Side-chain chemistry in an antibody Fv designed against a metal-dependent transcriptional regulator

A surface that interleaves charged and nonpolar side chains poses a chemical problem: a binder must cover the oily groups without stripping water from charges it cannot pair. Here that surface lay across the helices and loops of a metal-dependent transcriptional regulator from Bacillota. All structures were predicted, and all outcomes were computed from their interfaces rather than measured.

Target sequence: MLHREFAEENYLEAIYILSLEKDEVRNMDLANYLEYKRPTVTRMLKKLENKGLIIYGEDKIIRLTEESKIFCEKMYARHKYLTDAFIRLGID

Starting Fv: VH: EVQLVESGGGVVQPGGSLRLSCVASGFTFSKSAMNWVRQAPGKGLEWVAFVSADGSRKYYAESVRGRFTISRDDSKNTVFLQMDSLRPEDTAIYYCAKNVGELLFNIRPGKFAHWGQGTLVTVSS VL: QSALTQPASVSGSPGQSITISCTGTTSDVGNLKYVSWYQQHPGKAPKAIIFDTDMLLSGISNRFSGSKFGNTASLTISGLQAEDEADYYCAAYANPTTLLFGGGTKVTVL

The predicted pose of the binder on its target:
Amino acid sequence: MLHREFAEENYLEAIYILSLEKDEVRNMDLANYLEYKRPTVTRMLKKLENKGLIIYGEDKIIRLTEESKIFCEKMYARHKYLTDAFIRLGID
Amino acid sequence: EVQLVESGGGVVQPGGSLRLSCVASGFTFSKSAMNWVRQAPGKGLEWVAFVSADGSRKYYAESVRGRFTISRDDSKNTVFLQMDSLRPEDTAIYYCAKNVGELLFNIRPGKFAHWGQGTLVTVSS
Amino acid sequence: QSALTQPASVSGSPGQSITISCTGTTSDVGNLKYVSWYQQHPGKAPKAIIFDTDMLLSGISNRFSGSKFGNTASLTISGLQAEDEADYYCAAYANPTTLLFGGGTKVTVL
């Protein structure tokens, strides 16, 4: 398991969620979603790429690596499972 | 433009109840977690309550647990705070605050990107 | 007793840089994960400045920056201006579901 700071996990989640709604996720999409300045987002994207967590190529499209995608899918499935369990138990 | 407008504050005796409302606009309310944060006169900020975007998770500060209830009505773009068994130390300006983006992996209070102007609650005899 | 300690006040002259500290006093808070900073002018609602230690929000001046070392987070305001005179609060988690604010720091521009 890669060492990830909580801020890095928030970025991976945001990229994953945006990718469910958009074919191409770009710096502006992420900055708007997180409400950060673009240079701030650019710095984190470079950090994530250096750690092998994303691919940020010449086309300026942000892509999760296979490892990051698996992590996000697992976390999304866990979220859905817990939400369904709360609904079944009548807990809101 | 994100706007949050609180109402329902007022003067109440100890042991009384009040219900605060916060009407939201300028964003997709159903995709945003909402919070109440309070500030006693001349004092600092204190987080009070949180409700997740889908309403499945509600968290409370220990100081209000069992007395306050947060809820939301997405059809009215409104979050509520029901305050029961009020105490003088609950006297404060109560702010409605919107979390930045929906965070499904780490559902928690915090990251208050947008705030209302607050509504005053005074608890005194 | 607050688990996040801030100095009560900090002052500086126009054009100078000042730093506001926020120190965790327990092991859970001492990691200072997800430290946020808020500015509040008198009679106004708070405004978010920084999330996640150093992530500057859209619309906030680049004169504001954040950092962390050990159990202390810092907010630095460079090129201090009169409008920076306000109260500043840090926030961090006591546990995964409980957010705490620091006691606040009053910044005075001399």

Binder residues carry H: or L: for the heavy or light chain, and target residues have no prefix. Numbering is sequential along each chain and follows no antibody scheme. Initially, CDR-H3 lay against Glu13, Tyr33 to Glu35 and the helix bearing Tyr76, CDR-L1 met Phe6, and CDR-L2 ran alongside Glu35 to Lys37. Each design was made from, and compared with, the best so far, called the template.

The first design combined H:Asp54Glu and L:Tyr34Gly. The CDR-H2 aspartate had only grazed His79 and Thr83, while the CDR-L1 tyrosine had rested on Phe6 and hydrogen-bonded to its backbone. Modelling suggested that the pair enhanced recognition of the target, and both were kept. H:Glu54 packed against Thr83, L:Gly34 made no consistent contact, and CDR-H3 gained packing on Glu13, Ile17 and Tyr33 while losing its Cys72 contact and backbone hydrogen bonds to Glu13. Glutamate's longer reach may have helped, but neither mutation was tested alone.

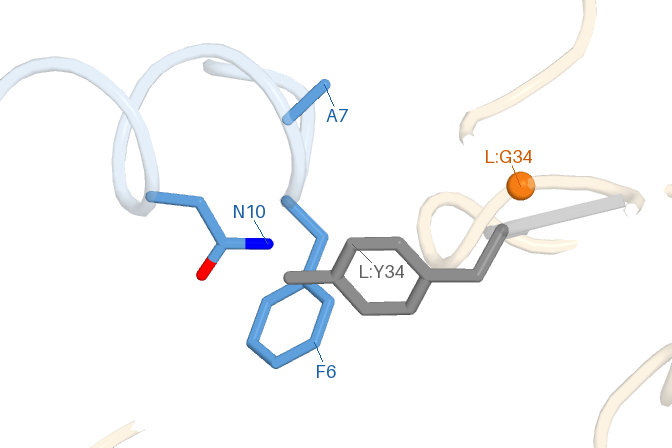
L:Tyr34Gly near Phe6, Ala7 and Asn10, with the old side chain gray, the new one orange and target residues blue. Throughout, dashed lines are the polar contacts of just the one model drawn; the text follows the consensus of the predictions, so the two can differ.

The second design introduced H:Gly101Glu in CDR-H3, where glycine had brushed Tyr33. With this mutation, the Fv was predicted to bind neither more tightly nor more weakly, and the template stood. The glutamate packed against Tyr33 as H:Glu102 ceased to, so the loop probably just traded contacts.

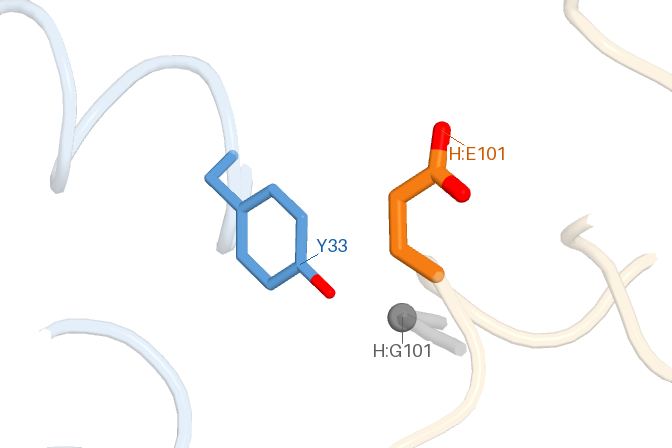
H:Gly101Glu beside target Tyr33.

In the third design, L:Leu32Val shortened a CDR-L1 residue that lay against Glu5 and shared a main-chain hydrogen bond with Phe6. Against the template, the variant was expected to be an equally good binder and was not adopted. Valine kept only a glancing contact with Phe6, suggesting that leucine's interactions here contributed little.

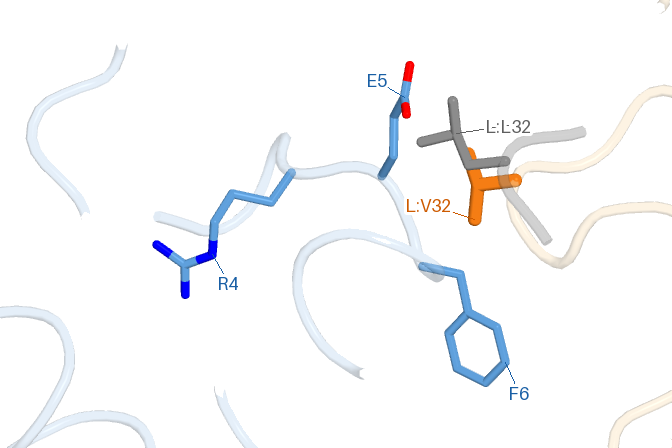
L:Leu32Val with target Arg4, Glu5 and Phe6.

The fourth design paired L:Asp52Met with L:Met55Trp in CDR-L2. The aspartate had touched Ala7 and hydrogen-bonded to Tyr36, and the methionine had nestled among Tyr11, Tyr36 and Thr40. With these mutations, predicted affinity fell sharply, and both were discarded. The Fv could not be placed reliably, so its new contacts were unknown. A rigid indole may not have fitted where flexible methionine did, although the change at L:52 could also have contributed.

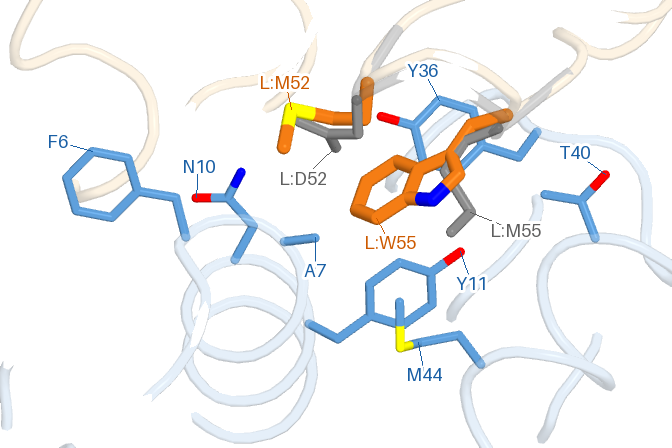
L:Asp52Met and L:Met55Trp amid target Ala7, Tyr11, Tyr36, Thr40 and Met44.

The fifth design, L:Asp52Thr, replaced only the aspartate bridging Ala7 and Tyr36. The model suggested no effect on recognition, and the template was retained. Threonine still touched Ala7 but did not bond to Tyr36, while framework L:Asn62 gained contact with Lys37. Neither the charge nor that hydrogen bond appeared essential.

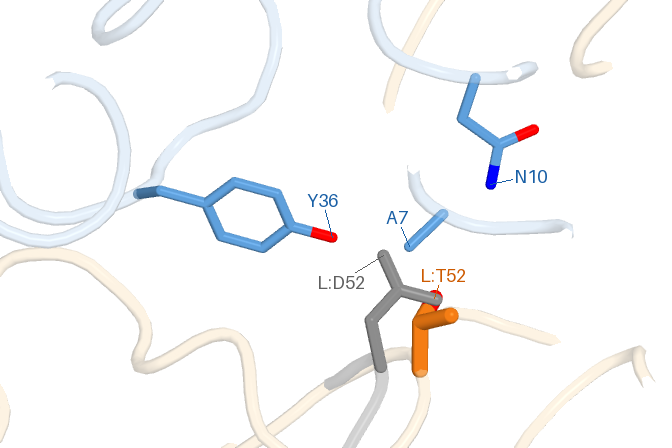
L:Asp52Thr with target Ala7, Asn10 and Tyr36.

In the sixth design, H:Val100Phe enlarged a CDR-H3 residue seated against Leu34 and Glu35. Once it was introduced, the Fv became a weaker binder in the prediction, so valine stayed. The ring touched Leu34 and Tyr36, but H:Glu102 lost its backbone hydrogen bond to Tyr33 and H:Phe105 left Leu34. The extra bulk plausibly displaced the rest of the loop.

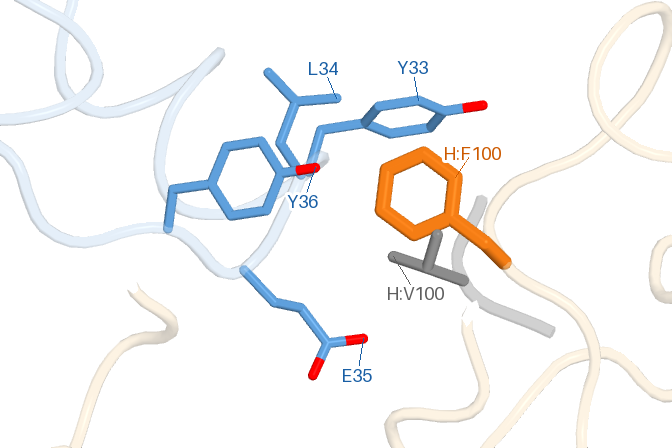
H:Val100Phe alongside target Tyr33, Leu34, Glu35 and Tyr36.

The seventh design combined H:Leu104Ser and L:Leu56Tyr. The CDR-H3 leucine had contacted Glu13, Met75 and His79, while the CDR-L2 leucine had lain against Lys37, their backbones hydrogen-bonded. Compared with the template, this variant was predicted to be the stronger binder, and it took over that role. H:Ser104 hydrogen-bonded to Glu13, and L:Tyr56 preserved both Lys37 interactions. L:Asp54 gained a salt bridge with Arg43 and L:Asn62 a hydrogen bond to Lys37, although L:Asp52 lost its bond to Tyr36 and H:Arg57 left Phe86. A hydroxyl probably suited acidic Glu13 better than a hydrocarbon did, but the gain could not be assigned to either mutation.

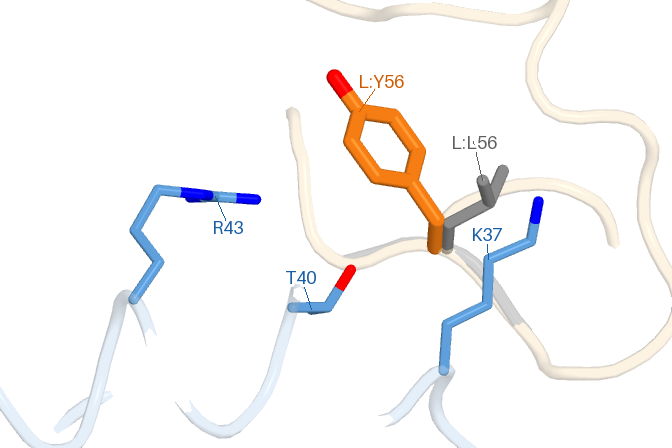
L:Leu56Tyr with target Lys37, Thr40 and Arg43.

The eighth design, L:Met55Pro, replaced the methionine now surrounded by Tyr11, Tyr36, Thr40 and Met44. With proline there, computed affinity dropped steeply, and the mutation was rejected. No trustworthy arrangement of the complex emerged. Proline lacks both methionine's reach and a backbone NH, so it may have vacated this patch and distorted the adjacent main-chain pairing.

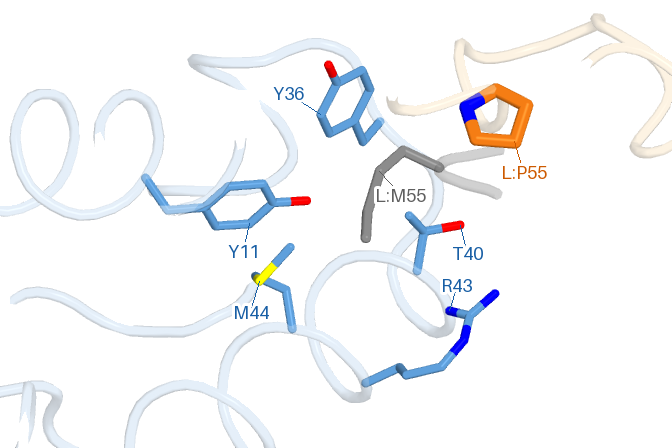
L:Met55Pro among target Tyr11, Tyr36, Thr40, Arg43 and Met44.

In the ninth design, L:Tyr56Gln exchanged the ring lying on Lys37 for a flexible amide. Modelling indicated that this hindered recognition, so tyrosine remained. Glutamine kept both Lys37 interactions and added a backbone hydrogen bond to Thr40, but L:Asn62 lost its bond to Lys37. A broad ring may have supported the lysine's aliphatic stem better.

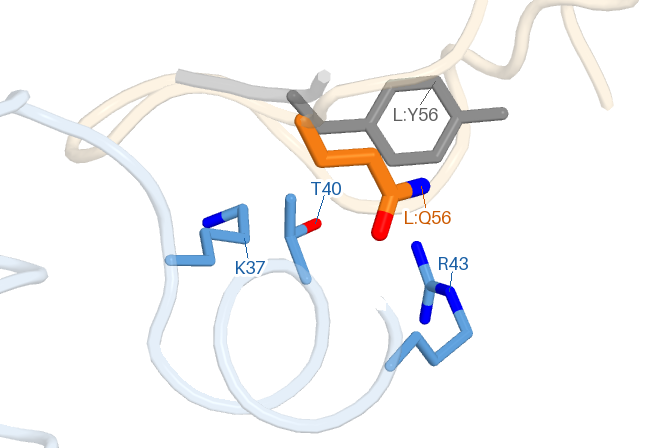
L:Tyr56Gln with target Lys37, Thr40 and Arg43.

The tenth design introduced H:Phe105Trp in CDR-H3, where phenylalanine had been touching Asn10 and Leu34. With tryptophan in place, the Fv was predicted to bind more tightly and became the template. H:Trp105 packed against Glu13, Tyr16, Cys72, Met75, Tyr76 and His79, hydrogen-bonded to Glu9 and made a backbone hydrogen bond to Glu13. H:Lys31 gained a salt bridge with Glu21 and H:Glu54 a hydrogen bond to His79, whereas H:Leu103 lost packing and H:Glu102 approached the like-charged Glu21. Indole, which combines a large nonpolar face with an NH donor, probably suited this acid-edged hydrophobic site.

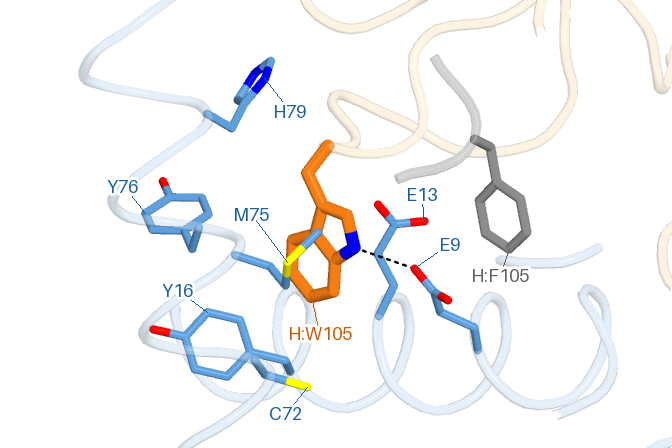
H:Phe105Trp, with the old binder overlaid on the new pose, among target Glu9, Glu13, Tyr16, Cys72, Met75, Tyr76 and His79.

The eleventh design, L:Tyr56Phe, removed just the hydroxyl from the ring on Lys37. Relative to the template, the variant was expected to be the weaker binder and was set aside. Phenylalanine retained the Lys37 interactions and added a backbone hydrogen bond to Thr40, while L:Leu57 lost contact with Tyr36. A ring alone thus seemed insufficient, although the contacts did not explain the hydroxyl's role.

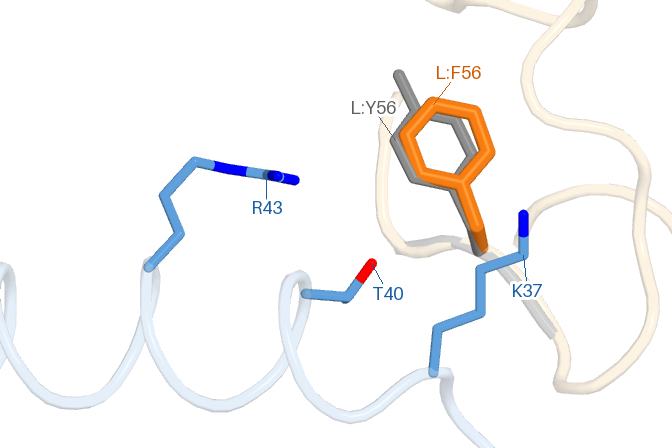
L:Tyr56Phe with target Lys37, Thr40 and Arg43.

The twelfth design joined L:Leu32Ile to L:Tyr93Pro. The leucine had touched His3 and Glu5 and bonded to the Phe6 main chain, while the CDR-L3 tyrosine had only skimmed Phe6. With both mutations, modelled affinity was preserved, and the template was unchanged. Isoleucine kept the main-chain bond and leaned on Phe6, proline had no lasting contact, and H:Arg108 left Phe6. This part of the interface appeared tolerant of substitution.

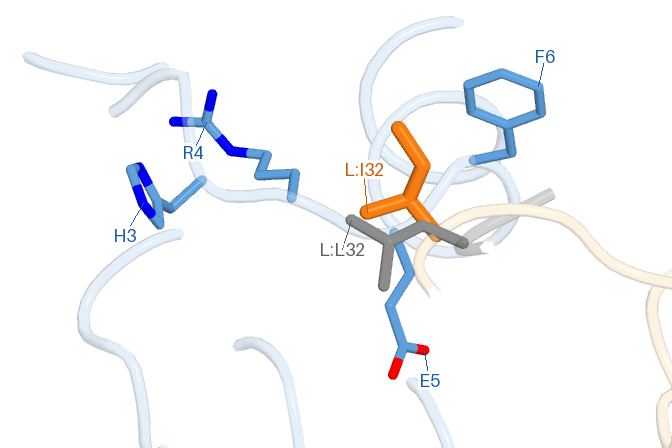
L:Leu32Ile beside target His3, Arg4, Glu5 and Phe6.

In the thirteenth design, H:Glu102Pro replaced a residue that sat near Glu21 and held Tyr33 through packing and a backbone hydrogen bond. The model suggested that recognition was unaffected, and glutamate was retained. Proline kept both Tyr33 interactions, while H:Ser104 switched to backbone hydrogen bonds with Glu13 and His79. Removing the like-charge pairing brought no evident benefit, perhaps because water already screened it.

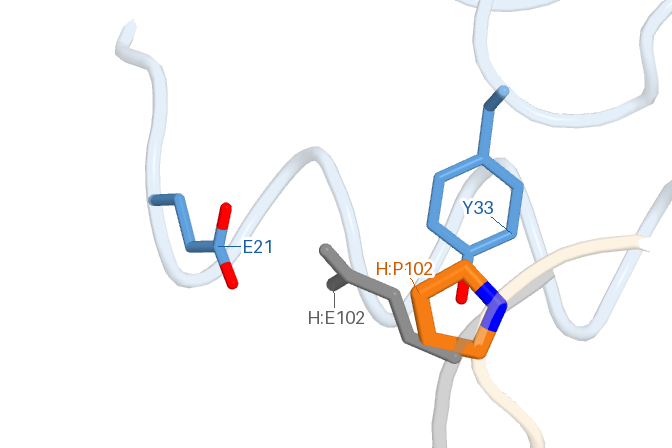
H:Glu102Pro with target Glu21 and Tyr33.

The fourteenth design combined H:Ser104Trp and L:Tyr93Glu, replacing the serine bonded to Glu13 and the tyrosine at the fringe of Phe6. Once both were introduced, the Fv became a weaker binder in the model, and neither was kept. H:Trp104 lay on Tyr76 and His79 instead of Glu13, and L:Glu93 found no stable partner on the target. H:Glu54 lost its hydrogen bond to His79, and H:Trp105 bonded differently to Glu13. Crowding by adjacent indoles was a plausible cause, though an effect of the added charge could not be excluded.

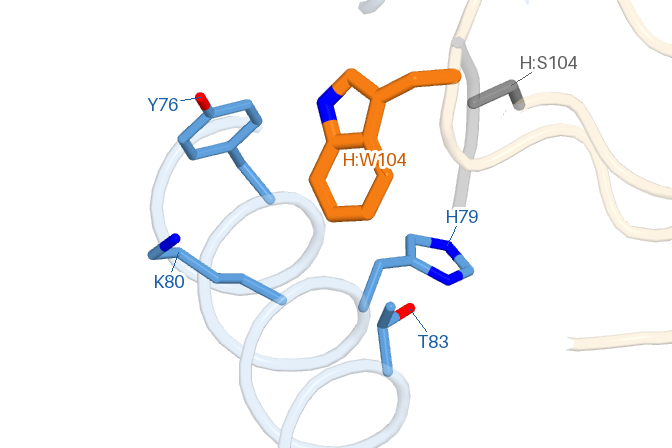
H:Ser104Trp, with the old binder overlaid on the new pose, near target Tyr76, His79, Lys80 and Thr83.

The fifteenth design paired H:Trp105Phe with L:Met55Asn. The tryptophan had reached from Glu9 and Glu13 to the helix bearing Tyr76, and the methionine had contacted Tyr11, Tyr36, Thr40 and Met44. Versus the template, this variant was predicted to be the weaker binder and was dropped. H:Phe105 merely grazed Glu13, and L:Asn55 hydrogen-bonded to Tyr11 and touched Tyr36 and Thr40 but no longer reached Met44. H:Lys31 and H:Glu54 also lost contacts. Given the tenth design, removing the indole probably contributed, while asparagine's share remained unresolved.

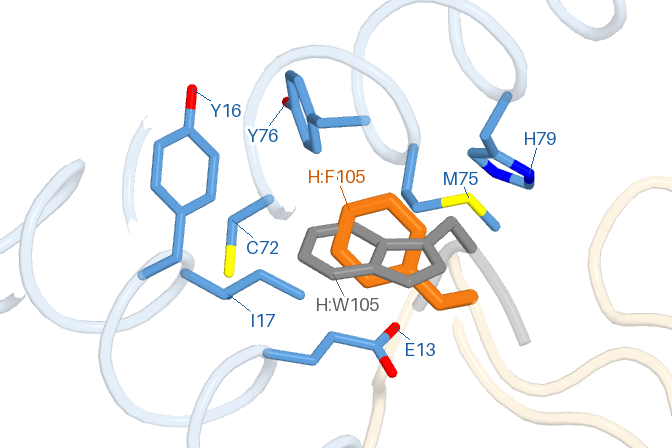
H:Trp105Phe among target Glu13, Tyr16, Ile17, Cys72, Met75, Tyr76 and His79.

The best overall was the tenth design, carrying H:Asp54Glu, H:Leu104Ser, H:Phe105Trp, L:Tyr34Gly and L:Leu56Tyr. Its interface was modelled with confidence, and it was predicted to bind far better than the starting Fv.

Final Fv: VH: EVQLVESGGGVVQPGGSLRLSCVASGFTFSKSAMNWVRQAPGKGLEWVAFVSAEGSRKYYAESVRGRFTISRDDSKNTVFLQMDSLRPEDTAIYYCAKNVGELSWNIRPGKFAHWGQGTLVTVSS VL: QSALTQPASVSGSPGQSITISCTGTTSDVGNLKGVSWYQQHPGKAPKAIIFDTDMYLSGISNRFSGSKFGNTASLTISGLQAEDEADYYCAAYANPTTLLFGGGTKVTVL

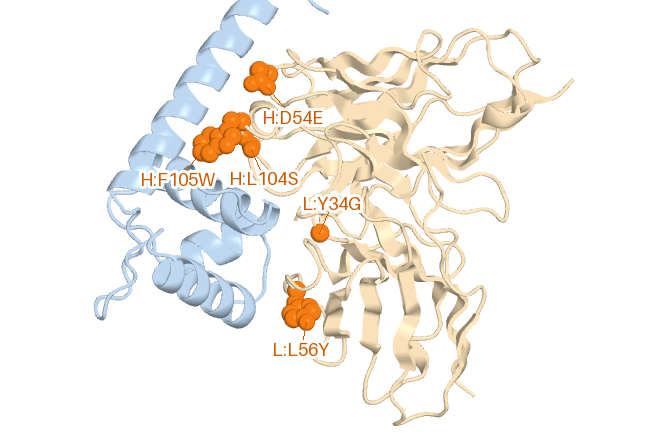
The final complex, with the target pale blue, the binder pale orange and side chains differing from the start as orange spheres.

Taken together, the predictions favored a binder anchored through CDR-H3 and CDR-L2. In CDR-H3, they favored tryptophan at H:105 to span the site between Glu9 and Tyr76, and compact valine at H:100 against Leu34. In CDR-L2, they favored tyrosine over glutamine or phenylalanine at L:56 and retention of flexible, nonpolar methionine at L:55, beside the main-chain pairing with Glu35 and Lys37. Small, polar serine at H:104 facing Glu13 and glutamate at H:54 facing His79 and Thr83 accompanied improvements, though neither was isolated. Positions L:32, H:101 and H:102 tolerated the substitutions tried, and L:52 accepted threonine. The predictions argued against aromatic bulk at H:100, proline at L:55 and, less certainly because they came in pairs, tryptophan at H:104 and tryptophan or asparagine at L:55.